User: The target is arsenate reductase from Campylobacterota: MIKVYGIKNCGSVKKALHFLEEHKIQYEFIDFKKTPPSQEELELWLKTIPLTTLCNHKGTTYKKLGLKDKNLSQEEIKDYLLKEPTLIKRPVISTPNETIVGFDLEKYEKMQW

The starting antibody Fv, numbered sequentially along each chain, is: VH: QVQLQESGPGLVKPSETLSLTCTVSGFSDDRNSVHWVRQAPGKGLEWLGVILSFGITLYNTPFTSRLTISVDTSKNQFSLKLSSVTAADTAVYYCARYDKYGFKHWGQGTLVTVSS VL: EIVLTQSPDFQSVTPKEKVTITCRASQSVSKKIHWYQQKPDQSPKLLIKHASTLQSGIPSRFSGSGSGTDFTLTINSLEAEDAATYYCQQSGIAHVTFGQGTKLEIK

Modelled complex:
Amino acid sequence: MIKVYGIKNCGSVKKALHFLEEHKIQYEFIDFKKTPPSQEELELWLKTIPLTTLCNHKGTTYKKLGLKDKNLSQEEIKDYLLKEPTLIKRPVISTPNETIVGFDLEKYEKMQW
Amino acid sequence: QVQLQESGPGLVKPSETLSLTCTVSGFSDDRNSVHWVRQAPGKGLEWLGVILSFGITLYNTPFTSRLTISVDTSKNQFSLKLSSVTAADTAVYYCARYDKYGFKHWGQGTLVTVSS
Amino acid sequence: EIVLTQSPDFQSVTPKEKVTITCRASQSVSKKIHWYQQKPDQSPKLLIKHASTLQSGIPSRFSGSGSGTDFTLTINSLEAEDAATYYCQQSGIAHVTFGQGTKLEIK
């Protein structure tokens, strides 16, 4: 089962879902605002996705929390992602073959879905 | 096979809301994207938007403040509402279903005229 | 927004001649260009999908090519019934756009 994690009103999420539906790819959508990721899910993603890639350093939540100036450890950053899922770059897409982050048309076209 | 049919009033007064329904029959699959496209007389095709699964909508940028696309899944009916219309909204309105690559299935279209 | 610019806007053509219509995208759409034929008072009809794949039931005189930003629709031996307006369409980025159209008329 393909799982798409994100926020419904996010432009990158909408692009990803439009692609999947155009290509008749079945998926489950998991709304971060209703169902924050578990620690187990986050650790699974981090096996293949760098923490610096997964964290949305350019987002408003990152700026509001002042995270740039706090000199956080990797474990502290993981704790923030669990508490504030809007820090997570969107979408996170889990397939049987790989986990990816964000919308990238060239990557999506080449993937085995 | 899949058939789409637009319905609604052919005449709408300026400043009012244009309201159309697309009824889709011949469904055999689990997911469908139904898009709305319009064409002003003598002009080209203009994409308006789509409703995806889970209530997610995509609207063409000029229409984001005026357009509402919705679905009644119990009736297989898709709705278009365009508020605050002007003469510039006079067009043939189509609903169309996307089939992996491109719009294979189109309704016959319905002309909506915006006039006093 | 991705703008699709077709060329020419209008062409008067002789039957049995080869006709070429171009579509240029303002940014890369990979191969996600589709071509439609529309006759007066009719809905658009899908001709070519994914840049070059002929839609079922479309005559083989129609073909498409291109990738990235530059795409071409070709009619190798025009027939009178091919008089119509032709549109390219992209769906590579969330919002769908159409080219402005190319009208073909028979001389």

Advisor: All structures and mutation effects here are inferred from computed predictions, not measured.

User: Might the heavy Ser53Glu + light Val96Tyr variant be expected to bind more poorly?

Advisor: Yes, far poorer binding is expected. Heavy Ser53 hydrogen-bonds to target Glu21, and light Val96 grazes target His18. The variant has no reliable pose, but a glutamate beside Glu21 could be repelled. The starting design remains the template, on which mutations are made until something improves on it.

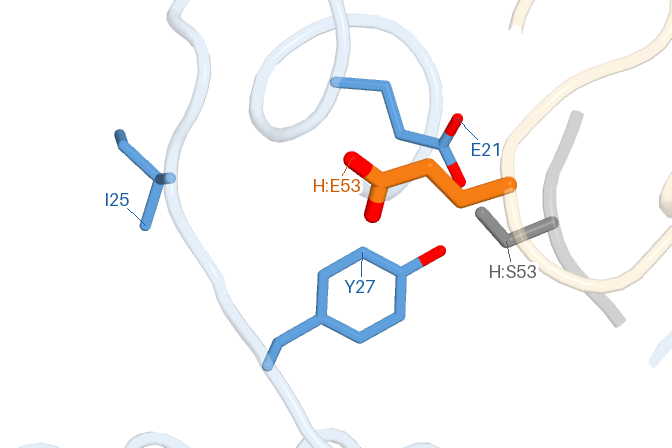
Heavy Ser53Glu is overlaid on the template's pose near target Glu21 and Tyr27, with the old side chain gray, the new orange and target residues blue. Throughout, dashed lines are the polar contacts of just the one model drawn; the discussion ignores those that don't recur across predictions.

User: Hypothetically, would heavy Leu52Thr + light Lys32Ser make binding worse or better?

Advisor: Far worse, by prediction. Heavy Leu52 rests against target Leu17, His18 and Glu21, while light Lys32 forms salt bridges with target Glu22 and Glu109. The shorter replacements may not reach these partners, though their placement is uncertain.

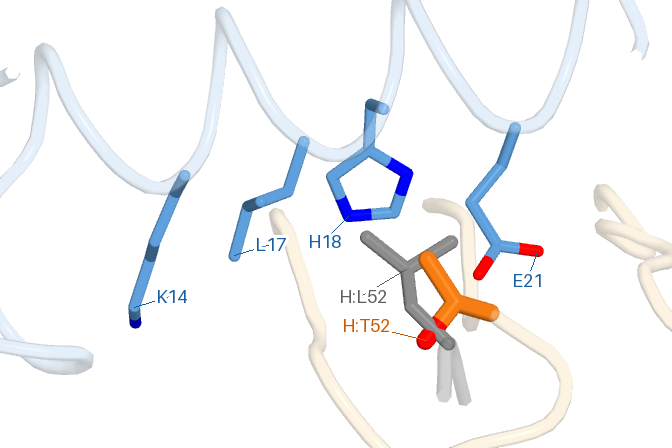
Heavy Leu52Thr is shown with target Leu17, His18 and Glu21.

User: Suppose heavy Ile56Val + light Ala94Val were present. Would this become a poorer binder?

Advisor: Yes, a much poorer one is predicted. Heavy Ile56 lies against target Lys8, Lys14 and Leu17; light Ala94 meets target Lys15 and His18. Trimming one side chain and enlarging the other may spoil the fit, but no dependable pose confirms this.

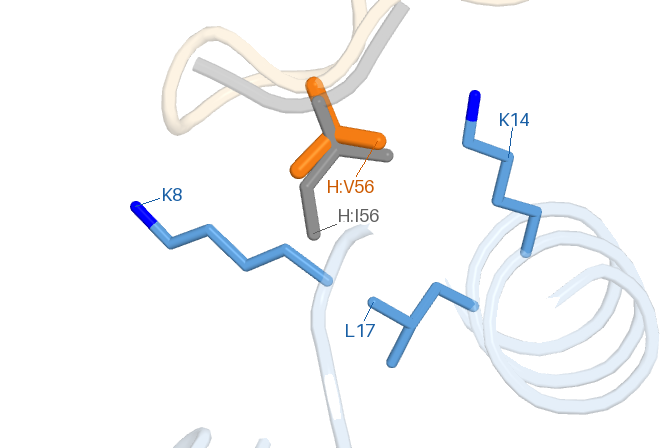
Heavy Ile56Val is overlaid near target Lys8, Lys14 and Leu17.

User: If the template acquires heavy Asp30Gln + heavy Ser53Tyr + light Lys32His, which direction would binding move?

Advisor: Downward, the prediction says. Heavy Asp30 only brushes target Gln26, but heavy Ser53 bonds to target Glu21 and light Lys32 pairs with target Glu22 and Glu109. The new pose is unclear; a mostly neutral histidine would probably forfeit those salt bridges.

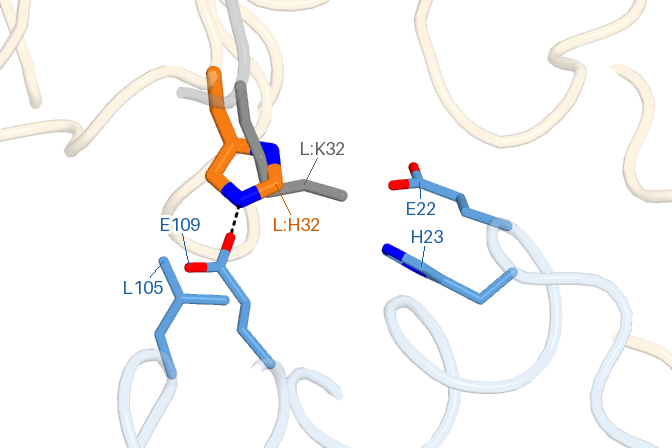
Light Lys32His is shown with target Glu22, His23 and Glu109.

User: Could you check whether heavy Ser33Arg + heavy Ser53Asp gives the target a stronger partner?

Advisor: No, a far weaker one is predicted. Heavy Ser33 skims target Glu21, and heavy Ser53 hydrogen-bonds to it. Aspartate might repel that acid and arginine might crowd it, though the variant cannot be placed reliably.

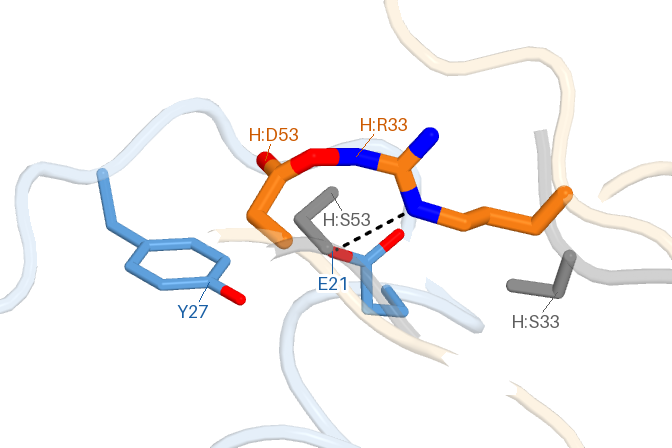
Heavy Ser33Arg + heavy Ser53Asp appears with target Glu21 and Tyr27.

User: Might heavy Ser53Thr + heavy Phe54Gly + heavy Tyr98Lys bind more poorly?

Advisor: Yes, much poorer binding is expected. This round simultaneously alters heavy Ser53 at target Glu21, heavy Phe54 against target Tyr27 and Phe29, and heavy Tyr98 against target Glu22. No trustworthy pose emerges, and no single mutation can be blamed.

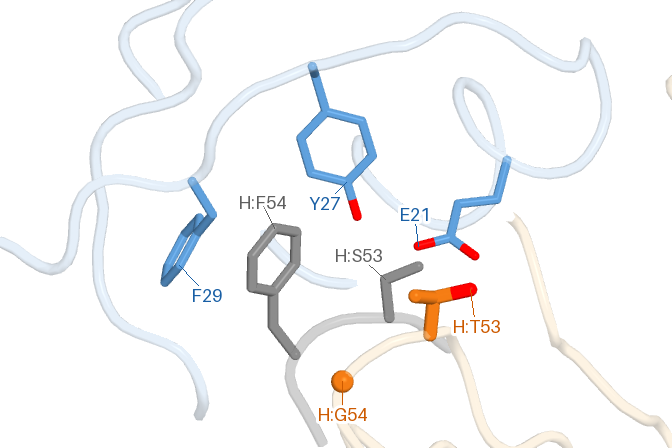
Heavy Ser53Thr + heavy Phe54Gly is overlaid near target Glu21, Tyr27 and Phe29.

User: Would heavy Arg31Tyr + heavy Asp99Glu make binding worse or better?

Advisor: Worse, as modelled. Heavy Arg31 forms a salt bridge with target Glu21 and bonds to the backbone of target Tyr27; heavy Asp99 just reaches target Lys24. Losing arginine's charge may matter, although the new contacts are unresolved.

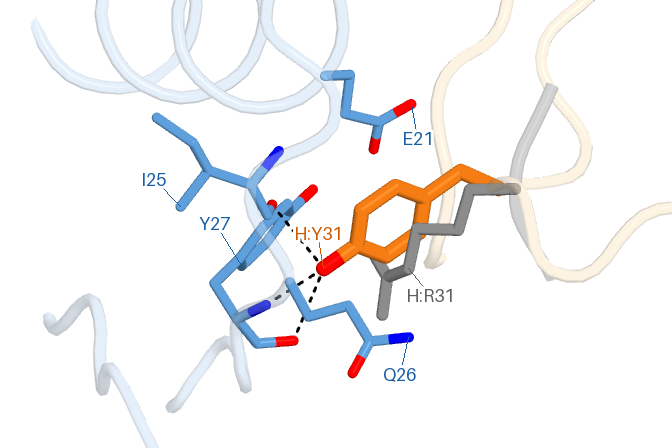
Heavy Arg31Tyr is shown with target Glu21, Gln26 and Tyr27.

User: Suppose heavy Arg31Asn + heavy Tyr101Thr + light Ser91Asn were present. Would binding be poorer?

Advisor: Yes, far poorer in the prediction, with no settled pose. Asparagine cannot keep heavy Arg31's salt bridge, and threonine offers target His23 less surface than heavy Tyr101 does; either could contribute. Light Ser91 has only marginal contact with target Glu22 in this template.

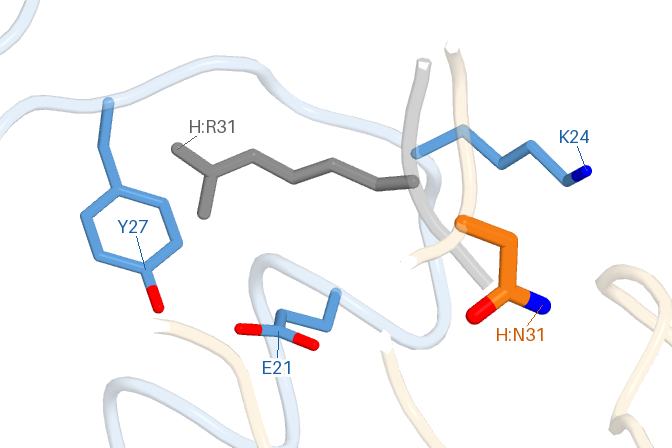
Heavy Arg31Asn appears with target Glu21, Lys24 and Tyr27.

User: If the template acquires heavy Asn32Glu + heavy Tyr98Lys, where would binding move?

Advisor: Sharply downward, by prediction. Heavy Asn32 grazes target Lys24, and heavy Tyr98 leans on target Glu22. Both new charges look complementary, so these contacts do not explain the result, and the variant's position is uncertain.

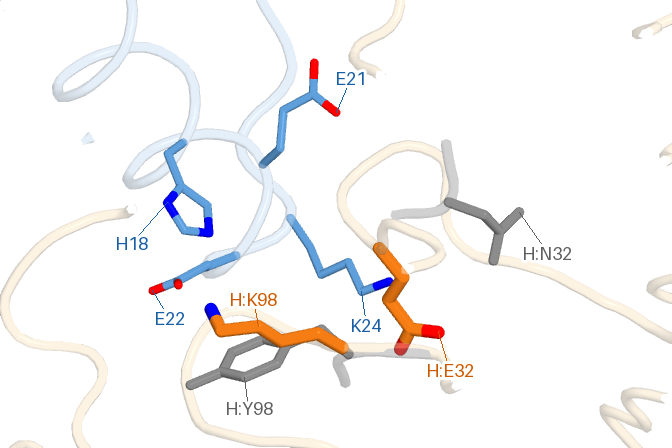
Heavy Asn32Glu + heavy Tyr98Lys is overlaid near target Glu22 and Lys24.

User: Does heavy Leu52Asn + heavy Thr57Ala give the target a stronger partner?

Advisor: No, a much weaker one is expected. Heavy Thr57 bonds to target Lys14 through its backbone, which alanine could also do. Polar asparagine may suit target Leu17 less well than heavy Leu52 does, but there is no firm pose to check.

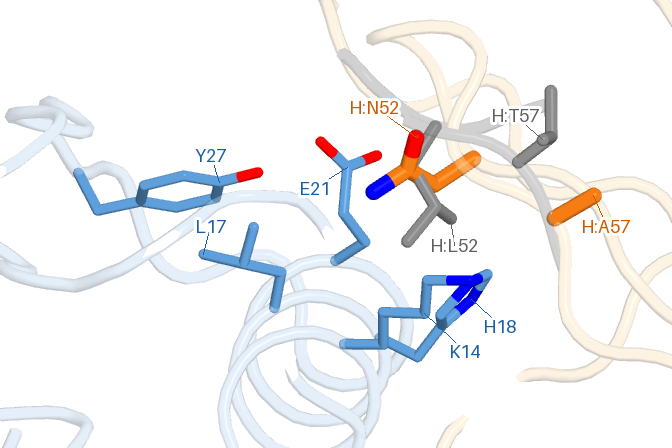
Heavy Leu52Asn + heavy Thr57Ala appears with target Lys14, Leu17 and His18.

User: Might heavy Leu52Phe + heavy Phe54Gly + light Lys32Tyr bind more poorly?

Advisor: No; it is predicted to bind far better, and it becomes the template. Heavy Phe52 keeps leucine's contacts with target Leu17, His18 and Glu21, while heavy Gly54 gives up those with target Lys8, Tyr27 and Phe29. Light Tyr32 loses lysine's salt bridges but lies against target Glu22, His23, Leu105 and Glu109, hydrogen-bonding to His23 and Glu109.

Elsewhere, heavy Ser33 gains a hydrogen bond to target Glu21, heavy Leu58 leaves target His18, and heavy Arg97 no longer sits near the like charge of target Lys24. The broad rings may cover the helical surface better, though no mutation is isolated.

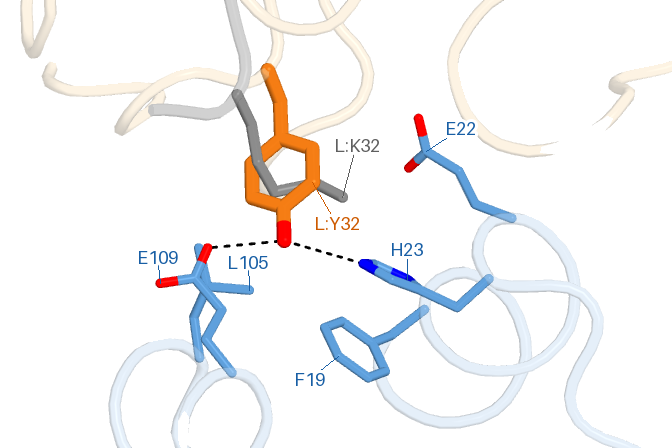
Light Lys32Tyr is shown with target Glu22, His23, Leu105 and Glu109.

User: Would heavy Arg31Ser + light Ser91Gly make this template worse or better?

Advisor: Far worse, as computed. Heavy Arg31 now only brushes target Tyr27, whereas light Ser91 hydrogen-bonds to target Glu22. Glycine removes that hydroxyl and may loosen the loop; the resulting arrangement is unclear.

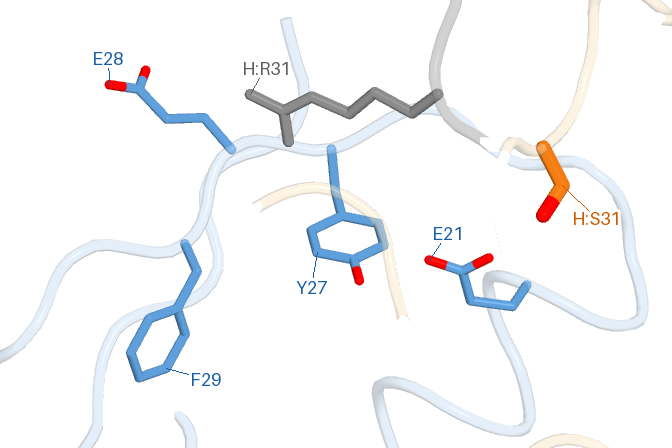
Heavy Arg31Ser is overlaid near target Glu21 and Tyr27.

User: Suppose heavy Lys100Arg + heavy Tyr101Arg were present. Would this become a poorer binder?

Advisor: Yes, a far poorer one is predicted, without a reliable pose. Heavy Lys100 touches target Lys24, and heavy Tyr101 covers target Glu22 and His23, hydrogen-bonding to the latter. Losing the ring and adding positive charge near Lys24 could both hurt.

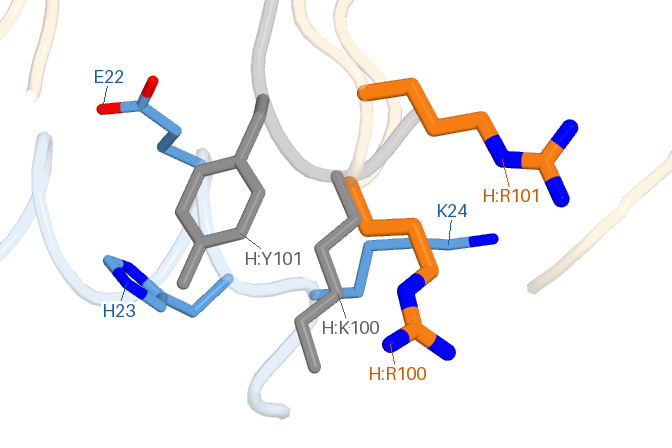
Heavy Lys100Arg + heavy Tyr101Arg is overlaid near target Glu22, His23 and Lys24.

User: With heavy Arg31Tyr + light Ser30Gly + light Tyr32Ile, which direction would binding move?

Advisor: Steeply downward, as modelled. Light Ile32 retains only the contact with target Glu22, losing tyrosine's hydrogen bonds to target His23 and Glu109. Heavy Tyr101 also loses its bond to His23. Light Gly30 drops a faint contact with Glu109, and heavy Tyr31 merely skims target Glu21 and Lys24. This suggests that light Tyr32's ring and hydroxyl matter, without isolating them.

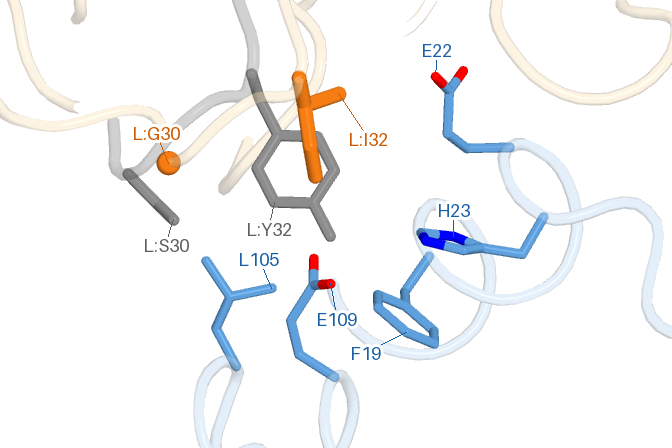
Light Ser30Gly + light Tyr32Ile appears with target Glu22, His23 and Glu109.

User: Could you check whether heavy Ser53Gly + heavy Tyr101Trp + heavy Gly102Lys makes a stronger partner?

Advisor: No, a far weaker one is expected. Heavy Ser53 bonds to target Glu21, heavy Tyr101 fits against target Glu22 and His23, and heavy Gly102 grazes Glu22. Tryptophan and lysine may overcrowd this patch, though their placement is uncertain.

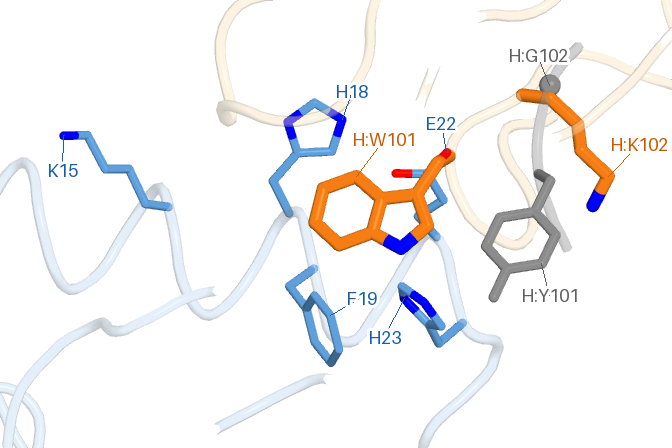
Heavy Tyr101Trp + heavy Gly102Lys is overlaid near target His18, Glu22 and His23.

User: Might light Ser91Gly + light Ala94Val + light His95Gln bind more poorly?

Advisor: Yes, much poorer binding is expected, with no dependable pose. Light Ser91 bonds to target Glu22 and the backbone of light Ala94 to target His18, while light His95 has no lasting contact. Removing the hydroxyl or adding a branched side chain may unsettle this loop.

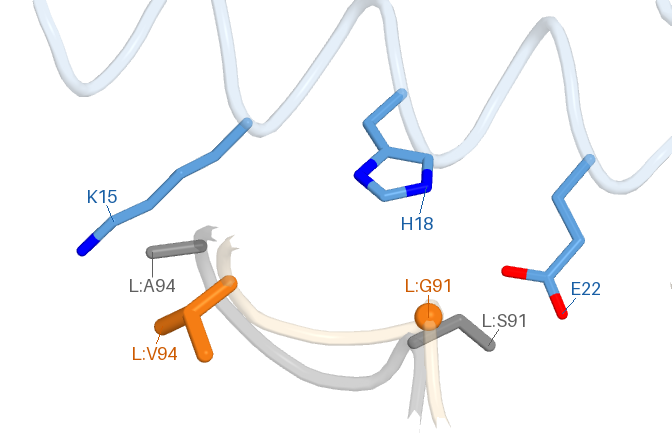
Light Ser91Gly + light Ala94Val appears with target Lys15, His18 and Glu22.

User: Would heavy Ser53Leu + heavy Tyr98Lys make binding worse or better?

Advisor: Better, by prediction, and this becomes the template. Heavy Leu53 trades serine's bonds to target Glu21 for contact with target Tyr27, to which its backbone also hydrogen-bonds. Heavy Lys98 forms a salt bridge with target Glu22, replacing tyrosine's contact there and its bond to target His18. Meanwhile, heavy Tyr101 loses its bond to target His23, and light Tyr32 no longer presses against target Leu105 and Glu109.

Heavy Tyr98Lys also appears in two losing rounds, so its value may depend on the template and accompanying mutations.

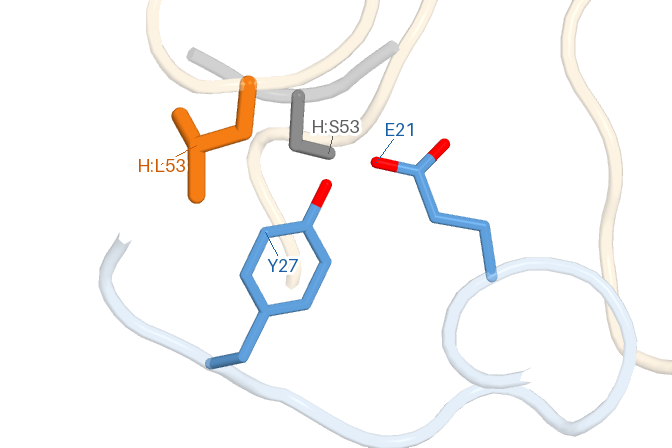
Heavy Ser53Leu is shown with target Glu21 and Tyr27.

User: Suppose heavy Leu53Thr + heavy Lys100Arg + light Ser91Gly were present. Would binding be poorer?

Advisor: Yes, far poorer binding is predicted. Heavy Leu53 meets target Tyr27, heavy Lys100 lies along target His23 and Lys24, and light Ser91 bonds to target His18 and Glu22. The new pose is unresolved, but less nonpolar surface at Tyr27 or the missing hydroxyl at Glu22 could contribute.

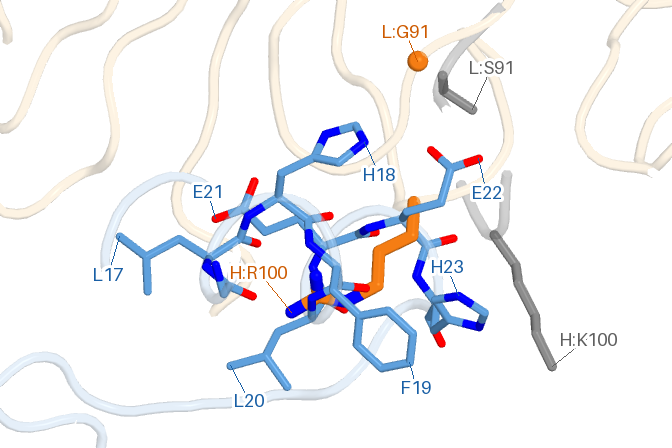
Heavy Lys100Arg + light Ser91Gly is overlaid near target His18, Glu22 and His23.

User: Which design is best overall?

Advisor: The current template, predicted to bind far better than the start, with a confidently modelled interface. It carries heavy Leu52Phe + heavy Ser53Leu + heavy Phe54Gly + heavy Tyr98Lys + light Lys32Tyr.

Its sequence is: VH: QVQLQESGPGLVKPSETLSLTCTVSGFSDDRNSVHWVRQAPGKGLEWLGVIFLGGITLYNTPFTSRLTISVDTSKNQFSLKLSSVTAADTAVYYCARKDKYGFKHWGQGTLVTVSS VL: EIVLTQSPDFQSVTPKEKVTITCRASQSVSKYIHWYQQKPDQSPKLLIKHASTLQSGIPSRFSGSGSGTDFTLTINSLEAEDAATYYCQQSGIAHVTFGQGTKLEIK

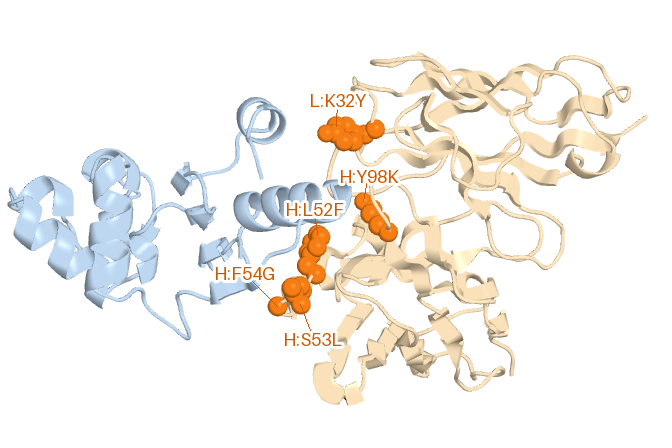
The whole final complex shows the target in pale blue, the binder in pale orange and side chains that differ from the start as orange spheres.

User: What does this target want from a binder?

Advisor: The predictions favor nonpolar cover on one side of the site: an aromatic ring at heavy 52 over target Leu17, His18 and Glu21, leucine at heavy 53 against target Tyr27, and isoleucine at heavy 56 among target Lys8, Lys14, Leu17 and Phe29. In that setting, heavy 54 can be glycine.

They also favor polar partners for the target's acids: heavy Ser33 for Glu21, and heavy Lys98, light His34 and light Ser91 for Glu22. Tyrosines at heavy 101 and light 32 cover target Glu22 and His23, with light Tyr32 also bonding to target Glu109, while heavy Asp99 pairs with target Lys24.

They disfavor variants with acids at heavy 53, small polar residues at heavy 52, arginine at heavy 100, glycine at light 91, valine at light 94, or replacements for either tyrosine. Since every round combines mutations, these preferences are best supported as combinations.